User: The target is UPF0235 protein DRJ31_04150 from a Candidatus Verstraetearchaeota archaeon.

Target sequence: MGFVEDLGKAVRVKVCVKPQSGEDRFSLEGDELVYYTVEPLVKGRANASLVKALTKTLKVPREHVNIIYGVRDSVKVVEVRGVTVEEVKKRLLEALKKL

Starting nanobody, numbered sequentially: QVQLVESGGGVVQPGRSLRLSCAASGSNSDSYIIGWYRQAPGKQRELVASILLSSRSINYADSVKGRFTISRDNSKNTMYLQMNSLKPEDTAVYYCYALALVLTDSGFLKAEKYWGQGTQVTVSS

Modelled complex:
């Protein structure tokens, strides 16, 4: 099973969030997508950081990015509208290659 | 699919050097980590060196630090492993590998590891 699922009109992205890190960045660790953030996993701060990072990385409006599962957990599923799985692959590779 | 072909293995005396090459073809633009593993007889395959292509961050196994150098030539789609000061314990089959993002037919995006066929390195007097 993968970490991005195509739903036709949207994608679902599974992300493991690691809070209180030294920086905000995505990483592929094994076959899991990890998001490091300086923000804590409290009061929606890490969630807001993840959503902002995804909007920037995937080049979609903020309102197209919604955490649909795991709001209070480190492992989250995020639904992103207005992007294809092919675009996600391309844009994640670009983000990962810049690290 | 990514295809990887190693070359440059051989038999050498301790203290000598070898340079391994790994030519990549196919969908290698989807790779984000490339590197080398080795497997000695009766042992599990172990990481030798890897490059995270985005940052050019390089990781070496402790047993080879200071002796081996991984590098790449993007214009030739080729990765190299320069192995200096070879020891008998470096005797193994050396494999290049790539970790790439793959879109499955069912619409999932996942990481996939690809392996070369291997090249034998033997360090003995």
């Amino acid at each position: 099973m993968g970490f991005v699922e195509d739903l036709g009109k949207a994608v679902r992205v599974k992300v493991c969030v690691k809070p209180q890190s030294g920086e905000d960045r995505f990483s592929l660790e094994g076959d899991e997508l990890v998001y490091y953030t300086v923000e804590p996993l409290v009061k929606g701060r890490a969630n807001a950081s993840l959503v902002k990072a995804l909007t920037k990385t995937l080049k979609v409006p903020r309102e197209h990015v919604n955490i649909i599962y795991g709001v209070r957990d480190s492992v989250k599923v995020v639904e992103v509208r207005g992007v294809t799985v092919e675009e996600v692959k391309k844009r994640l590779l670009e983000a990962l290659k810049k690290l | 699919q990514v295809q990887l072909v190693e070359s440059g293995g051989g038999v050498v005396q301790p203290g000598r050097s070898l340079r391994l090459s790994c030519a990549a073809s196919g969908s290698n633009s989807d790779s984000y980590i490339i590197g080398w593993y080795r497997q000695a007889p009766g042992k599990q395959r172990e990481l030798v060196a890897s490059i995270l292509l985005s940052s050019r961050s390089i990781n070496y196994a402790d047993s080879v630090k200071g002796r081996f150098t991984i590098s790449r030539d993007n214009s030739k789609n080729t990765m190299y492993l320069q192995m200096n000061s070879l020891k008998p314990e470096d005797t193994a089959v050396y494999y290049c590998y790539a970790l790439a993002l793959v879109l499955t037919d069912s619409g999932f995006l996942k990481a996939e590891k690809y392996w070369g066929q291997g090249t034998q390195v033997t360090v003995s007097s």

Reply: All structures and outcomes here are computed predictions, not measurements of binding.

User: What does G107R do? This binder glycine in CDR3 shares a backbone hydrogen bond with target D6.

Reply: The modelled interface improves, making this candidate the current lead. R107 keeps that bond and adds a salt bridge to target E5, the likely benefit in this pose.

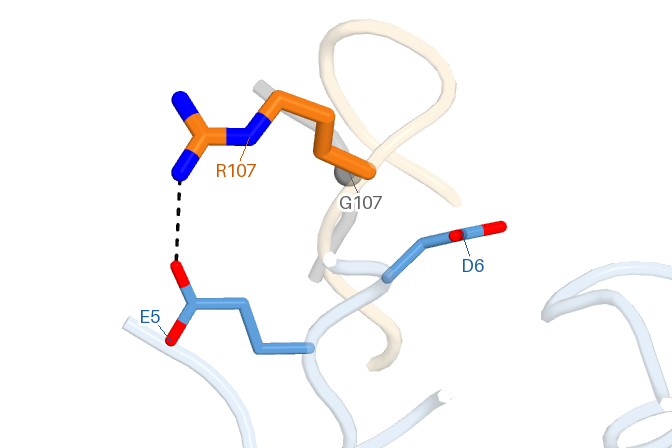
G107R beside target E5 and D6, with the old side chain gray, the new one orange and target residues blue. In every panel, a dashed line is a polar contact in that particular model; the description keeps to bonds found in a majority of the models.

User: What about R107N, replacing the arginine that contacts target E5 and D6?

Reply: It is expected to hurt, so R107 stays. No reliable pose emerges. Losing the charge may contribute, although glycine docks without it.

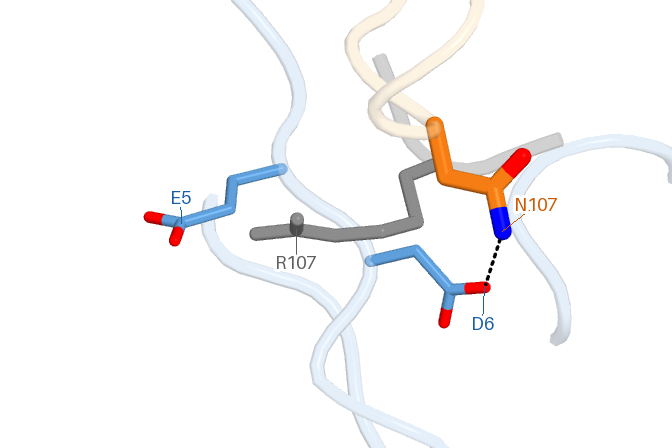
R107N beside target E5 and D6.

User: How do L103Y, F108Y and A111F fare together? Binder L103 touches target V85, E86 and K89; F108 touches target M1 and E5; A111 touches target D31.

Reply: The modelled interface deteriorates sharply, and the binder's placement becomes uncertain. The added bulk may crowd the site, but no single swap can be blamed.

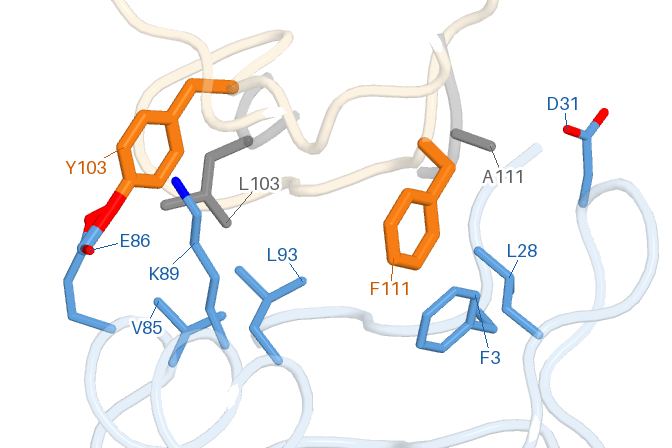
A111F and L103Y near target residues including D31, V85, E86 and K89.

User: And S31D in CDR1, where the serine only grazes target K97?

Reply: This swap is expected to help and joins the current lead. The pose shifts: binder D31 meets target L93, and binder I33 settles against target L93, L96 and K97. Binder D30 loses target K89 and L93, and Y32 loses target L28. The gain may come from better hydrophobic packing on the target helix.

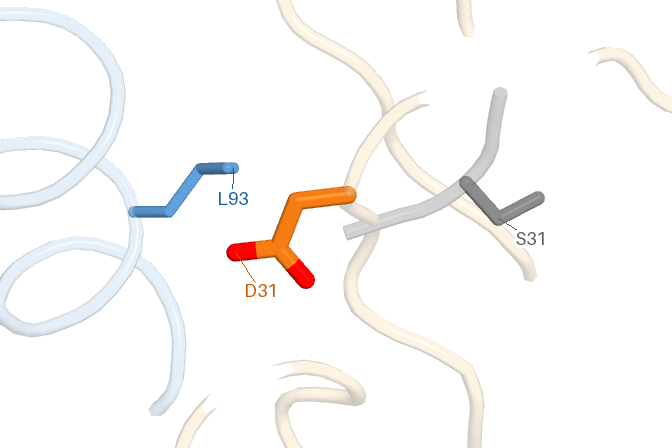
S31D beside target L93, with the old binder laid onto the new pose.

User: Consider L52V, L103W and L109Q. Binder L52 touches target L93 and E94, and L103 touches target V85. L109 contacts target V4, V85 and K89, with backbone bonds to F3 and V4.

Reply: They are expected to hurt badly. No dependable pose results, perhaps because reshaping or polarizing these leucine positions spoils their fit.

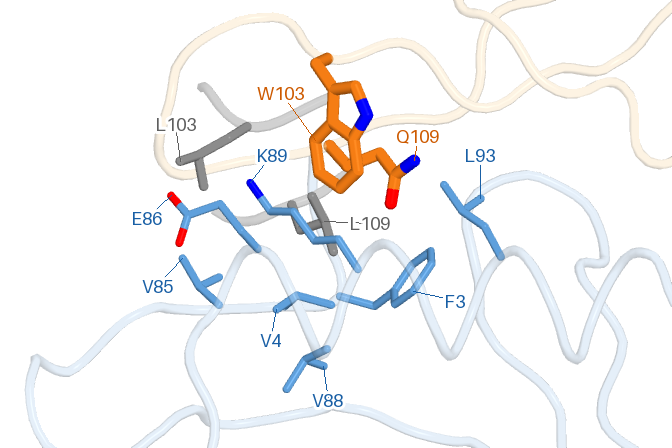
L109Q and L103W near target residues including F3, V4, V85 and K89.

User: What of S55T in CDR2, where the serine hydrogen-bonds to target E94?

Reply: The modelled interface is about the same, so S55 stays. Threonine keeps the bond, presumably because it also offers a hydroxyl.

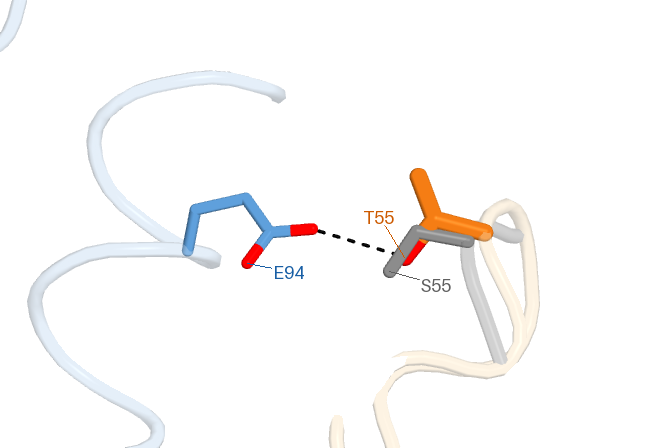
S55T beside target E94.

User: How about I33P, S57K and L101I? Binder I33 rests on target L93, L96 and K97; S57 bonds to target E94 and touches K97; L101 lies against target F3, K89, L92 and L93.

Reply: The modelled interface deteriorates greatly. In a shifted pose, P33 and K57 make no lasting contact, while I101 trades target L92 for L28 and gains a backbone bond to K89. Losing the CDR1 and CDR2 hold on the helix probably outweighs those additions.

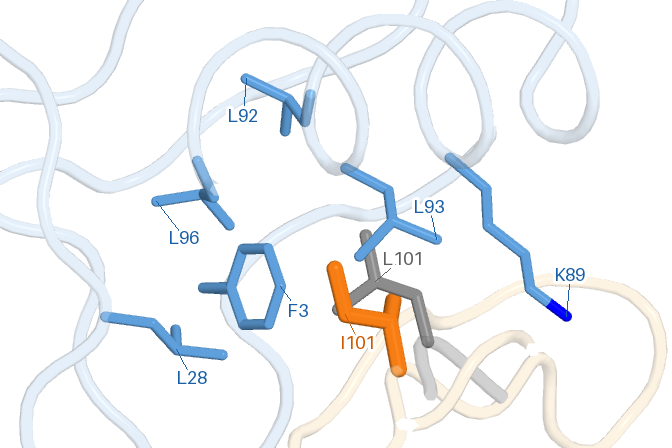
L101I among target F3, L28, K89, L92, L93 and L96.

User: And I33L, L99P and L103Y? Binder I33 and L103 sit on the target helix, and binder L99 touches target L28, L93 and L96.

Reply: This candidate is expected to hurt severely and cannot be placed reliably. Proline may distort CDR3, though the other swaps could matter too.

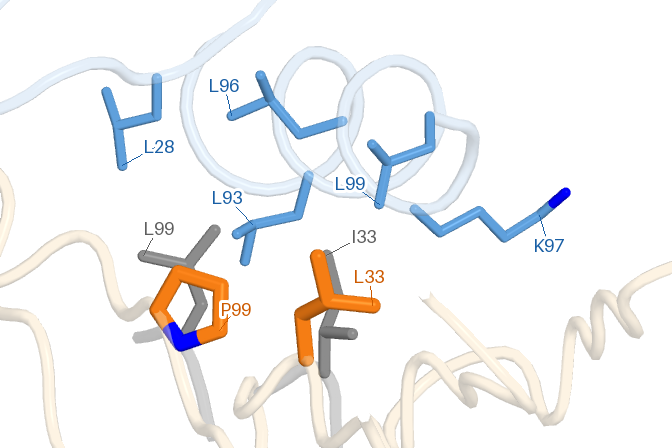
Binder I33L and L99P near target L28, L93, L96, K97 and L99.

User: What does L101A do alone, given the leucine's contacts with target F3, K89, L92 and L93?

Reply: The modelled interface deteriorates steeply. Alanine still reaches target K89 and L93 but loses F3 and L92, suggesting that leucine's length fills a hydrophobic space between strand and helix.

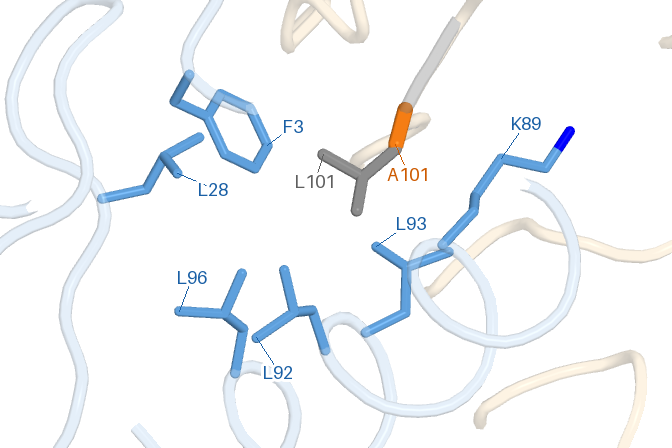
L101A among target F3, L28, K89, L92, L93 and L96.

User: Take D31S, S57T and K113N. Binder D31 touches target L93, S57 contacts target E94 and K97, and K113 leans on target L28 and bonds to its backbone.

Reply: Together they are expected to hurt greatly. The binder shifts, S31 merely brushes target K97, T57 and N113 lack stable contacts, and binder I33 leaves the helix. Undoing S31D plausibly contributes, but is not isolated here.

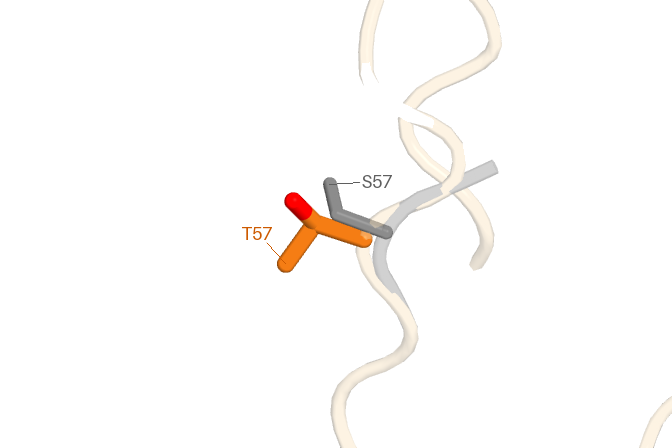
S57T, with the old binder laid onto the new pose and no target residue close enough to draw.

User: What happens with F108I, where the ring lies against target M1 and E5?

Reply: The modelled interface deteriorates. I108 touches only target G2, and binder L101 loses target L92. A broad aromatic ring probably covers the target's N-terminal stretch better.

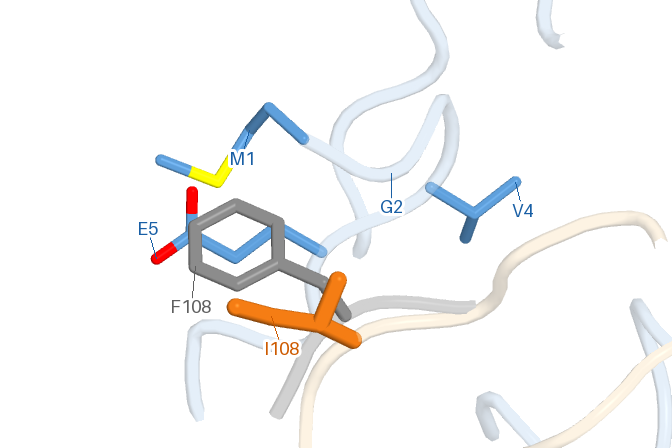
F108I near target M1, G2, V4 and E5.

User: And I58T, where the isoleucine just skims target K97?

Reply: It is expected to make little difference, and I58 stays. Threonine's contact is equally faint, which likely explains the tolerance.

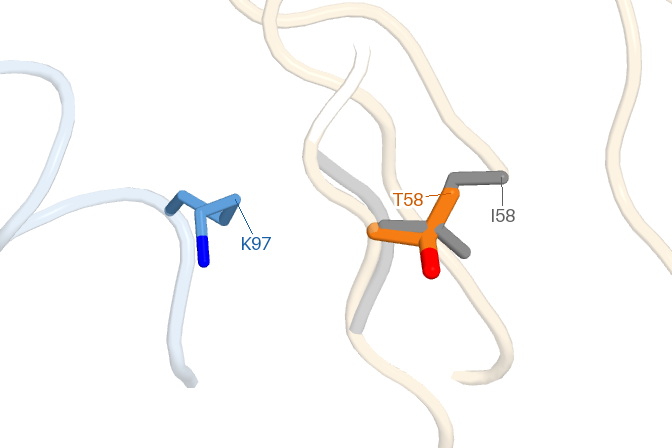
I58T beside target K97.

User: What about S55E, L101G and L103F? Binder S55 bonds to target E94, L101 spans target F3 and the helix, and L103 touches target V85.

Reply: The modelled interface deteriorates drastically, leaving no trustworthy pose. Glycine removes a side chain that L101A suggests is important, and glutamate might repel target E94.

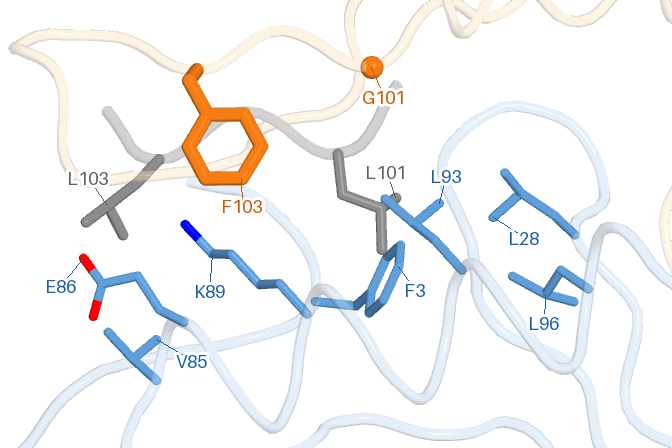
L101G and L103F near target residues including F3, V85, K89 and L93.

User: How do L103M, R107Y and F108W compare? Binder L103 touches target V85, R107 now has only its backbone bond to target D6, and F108 touches target M1 and E5.

Reply: The modelled interface holds about level, and the current lead stands. M103 and Y107 preserve the old contacts, while W108 stretches along target G2, F3, V4 and E5. A flexible hydrophobic residue at 103 and an aromatic at 108 seem compatible with the site.

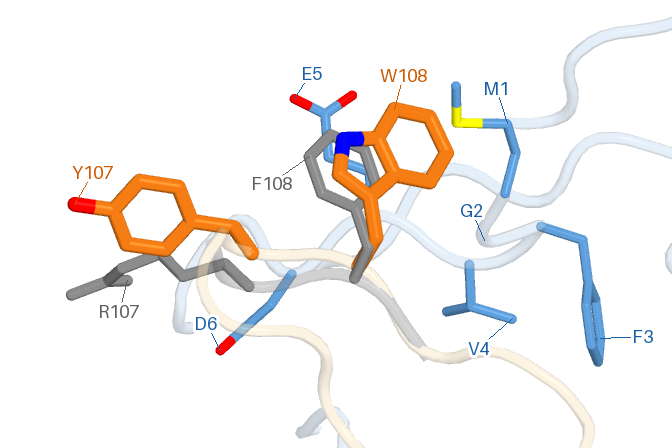
F108W and R107Y along target M1 through D6.

User: What does I33D do, replacing the isoleucine on target L93, L96 and K97?

Reply: It is expected to hurt heavily. D33 finds no steady partner, and as the pose shifts, binder D31, L47 and S50 lose target L93, L99 and K97, respectively. Burying a charge against leucines is probably too costly.

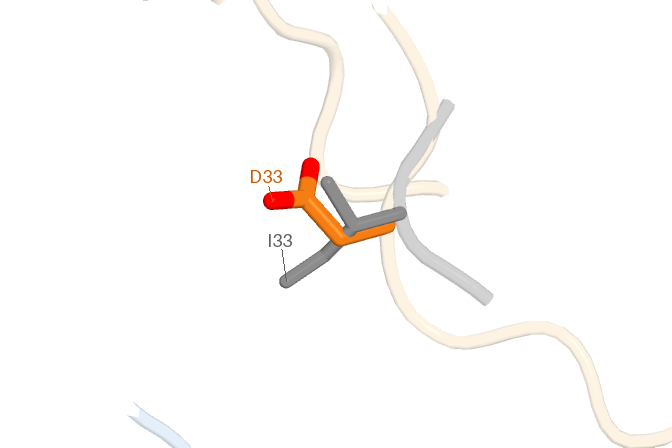
I33D, with the old binder laid onto the new pose and no target residue near enough to draw.

User: And S29D, I33V and R107G? Binder S29 has no persistent contact, I33 touches target L93, L96 and K97, and R107 bonds to target D6 through the backbone.

Reply: The modelled interface improves, and this candidate becomes the current lead. D29 remains unengaged, V33 keeps target L93 and K97, G107 keeps the D6 bond, and binder F108 gains target G2. These small differences do not clearly explain the gain or single out a swap.

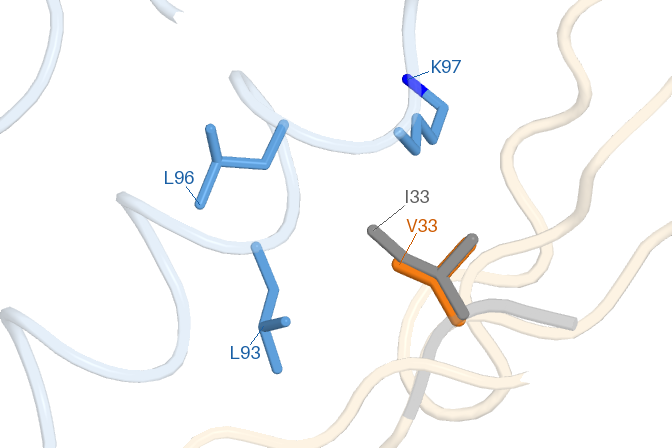
I33V beside target L93, L96 and K97.

User: Which design is best overall?

Reply: That candidate, which differs from the start by S29D, S31D and I33V. Its modelled interface improves greatly on the starting one and is confidently predicted.

Final sequence: QVQLVESGGGVVQPGRSLRLSCAASGSNDDDYVIGWYRQAPGKQRELVASILLSSRSINYADSVKGRFTISRDNSKNTMYLQMNSLKPEDTAVYYCYALALVLTDSGFLKAEKYWGQGTQVTVSS

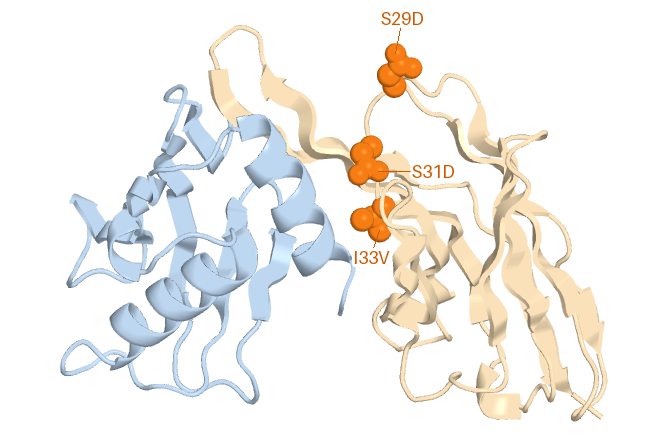
The final complex, with the target pale blue, the binder pale orange and the S29D, S31D and I33V side chains as orange spheres.

User: What does this target want from a binder?

Reply: The predictions favor hydrophobic coverage of the target's V85–K97 helix and neighboring F3 and L28. Binder leucines 52, 99, 101, 103 and 109 supply it, with the clearest evidence for L101. Valine or isoleucine suits binder position 33, alongside D31.

They also favor small hydroxyl side chains at binder 55 and 57 facing target E94, an aromatic at 108, and backbone bonds from 107 and 109 to the target's F3–D6 strand. Arginine at 107 appears dispensable in the final pose.

They disfavor alanine at 101, aspartate at 33, isoleucine at 108 and, in the earlier pose, asparagine at 107. Loop prolines and aromatics at 103 also look risky, although they appear only in combined swaps.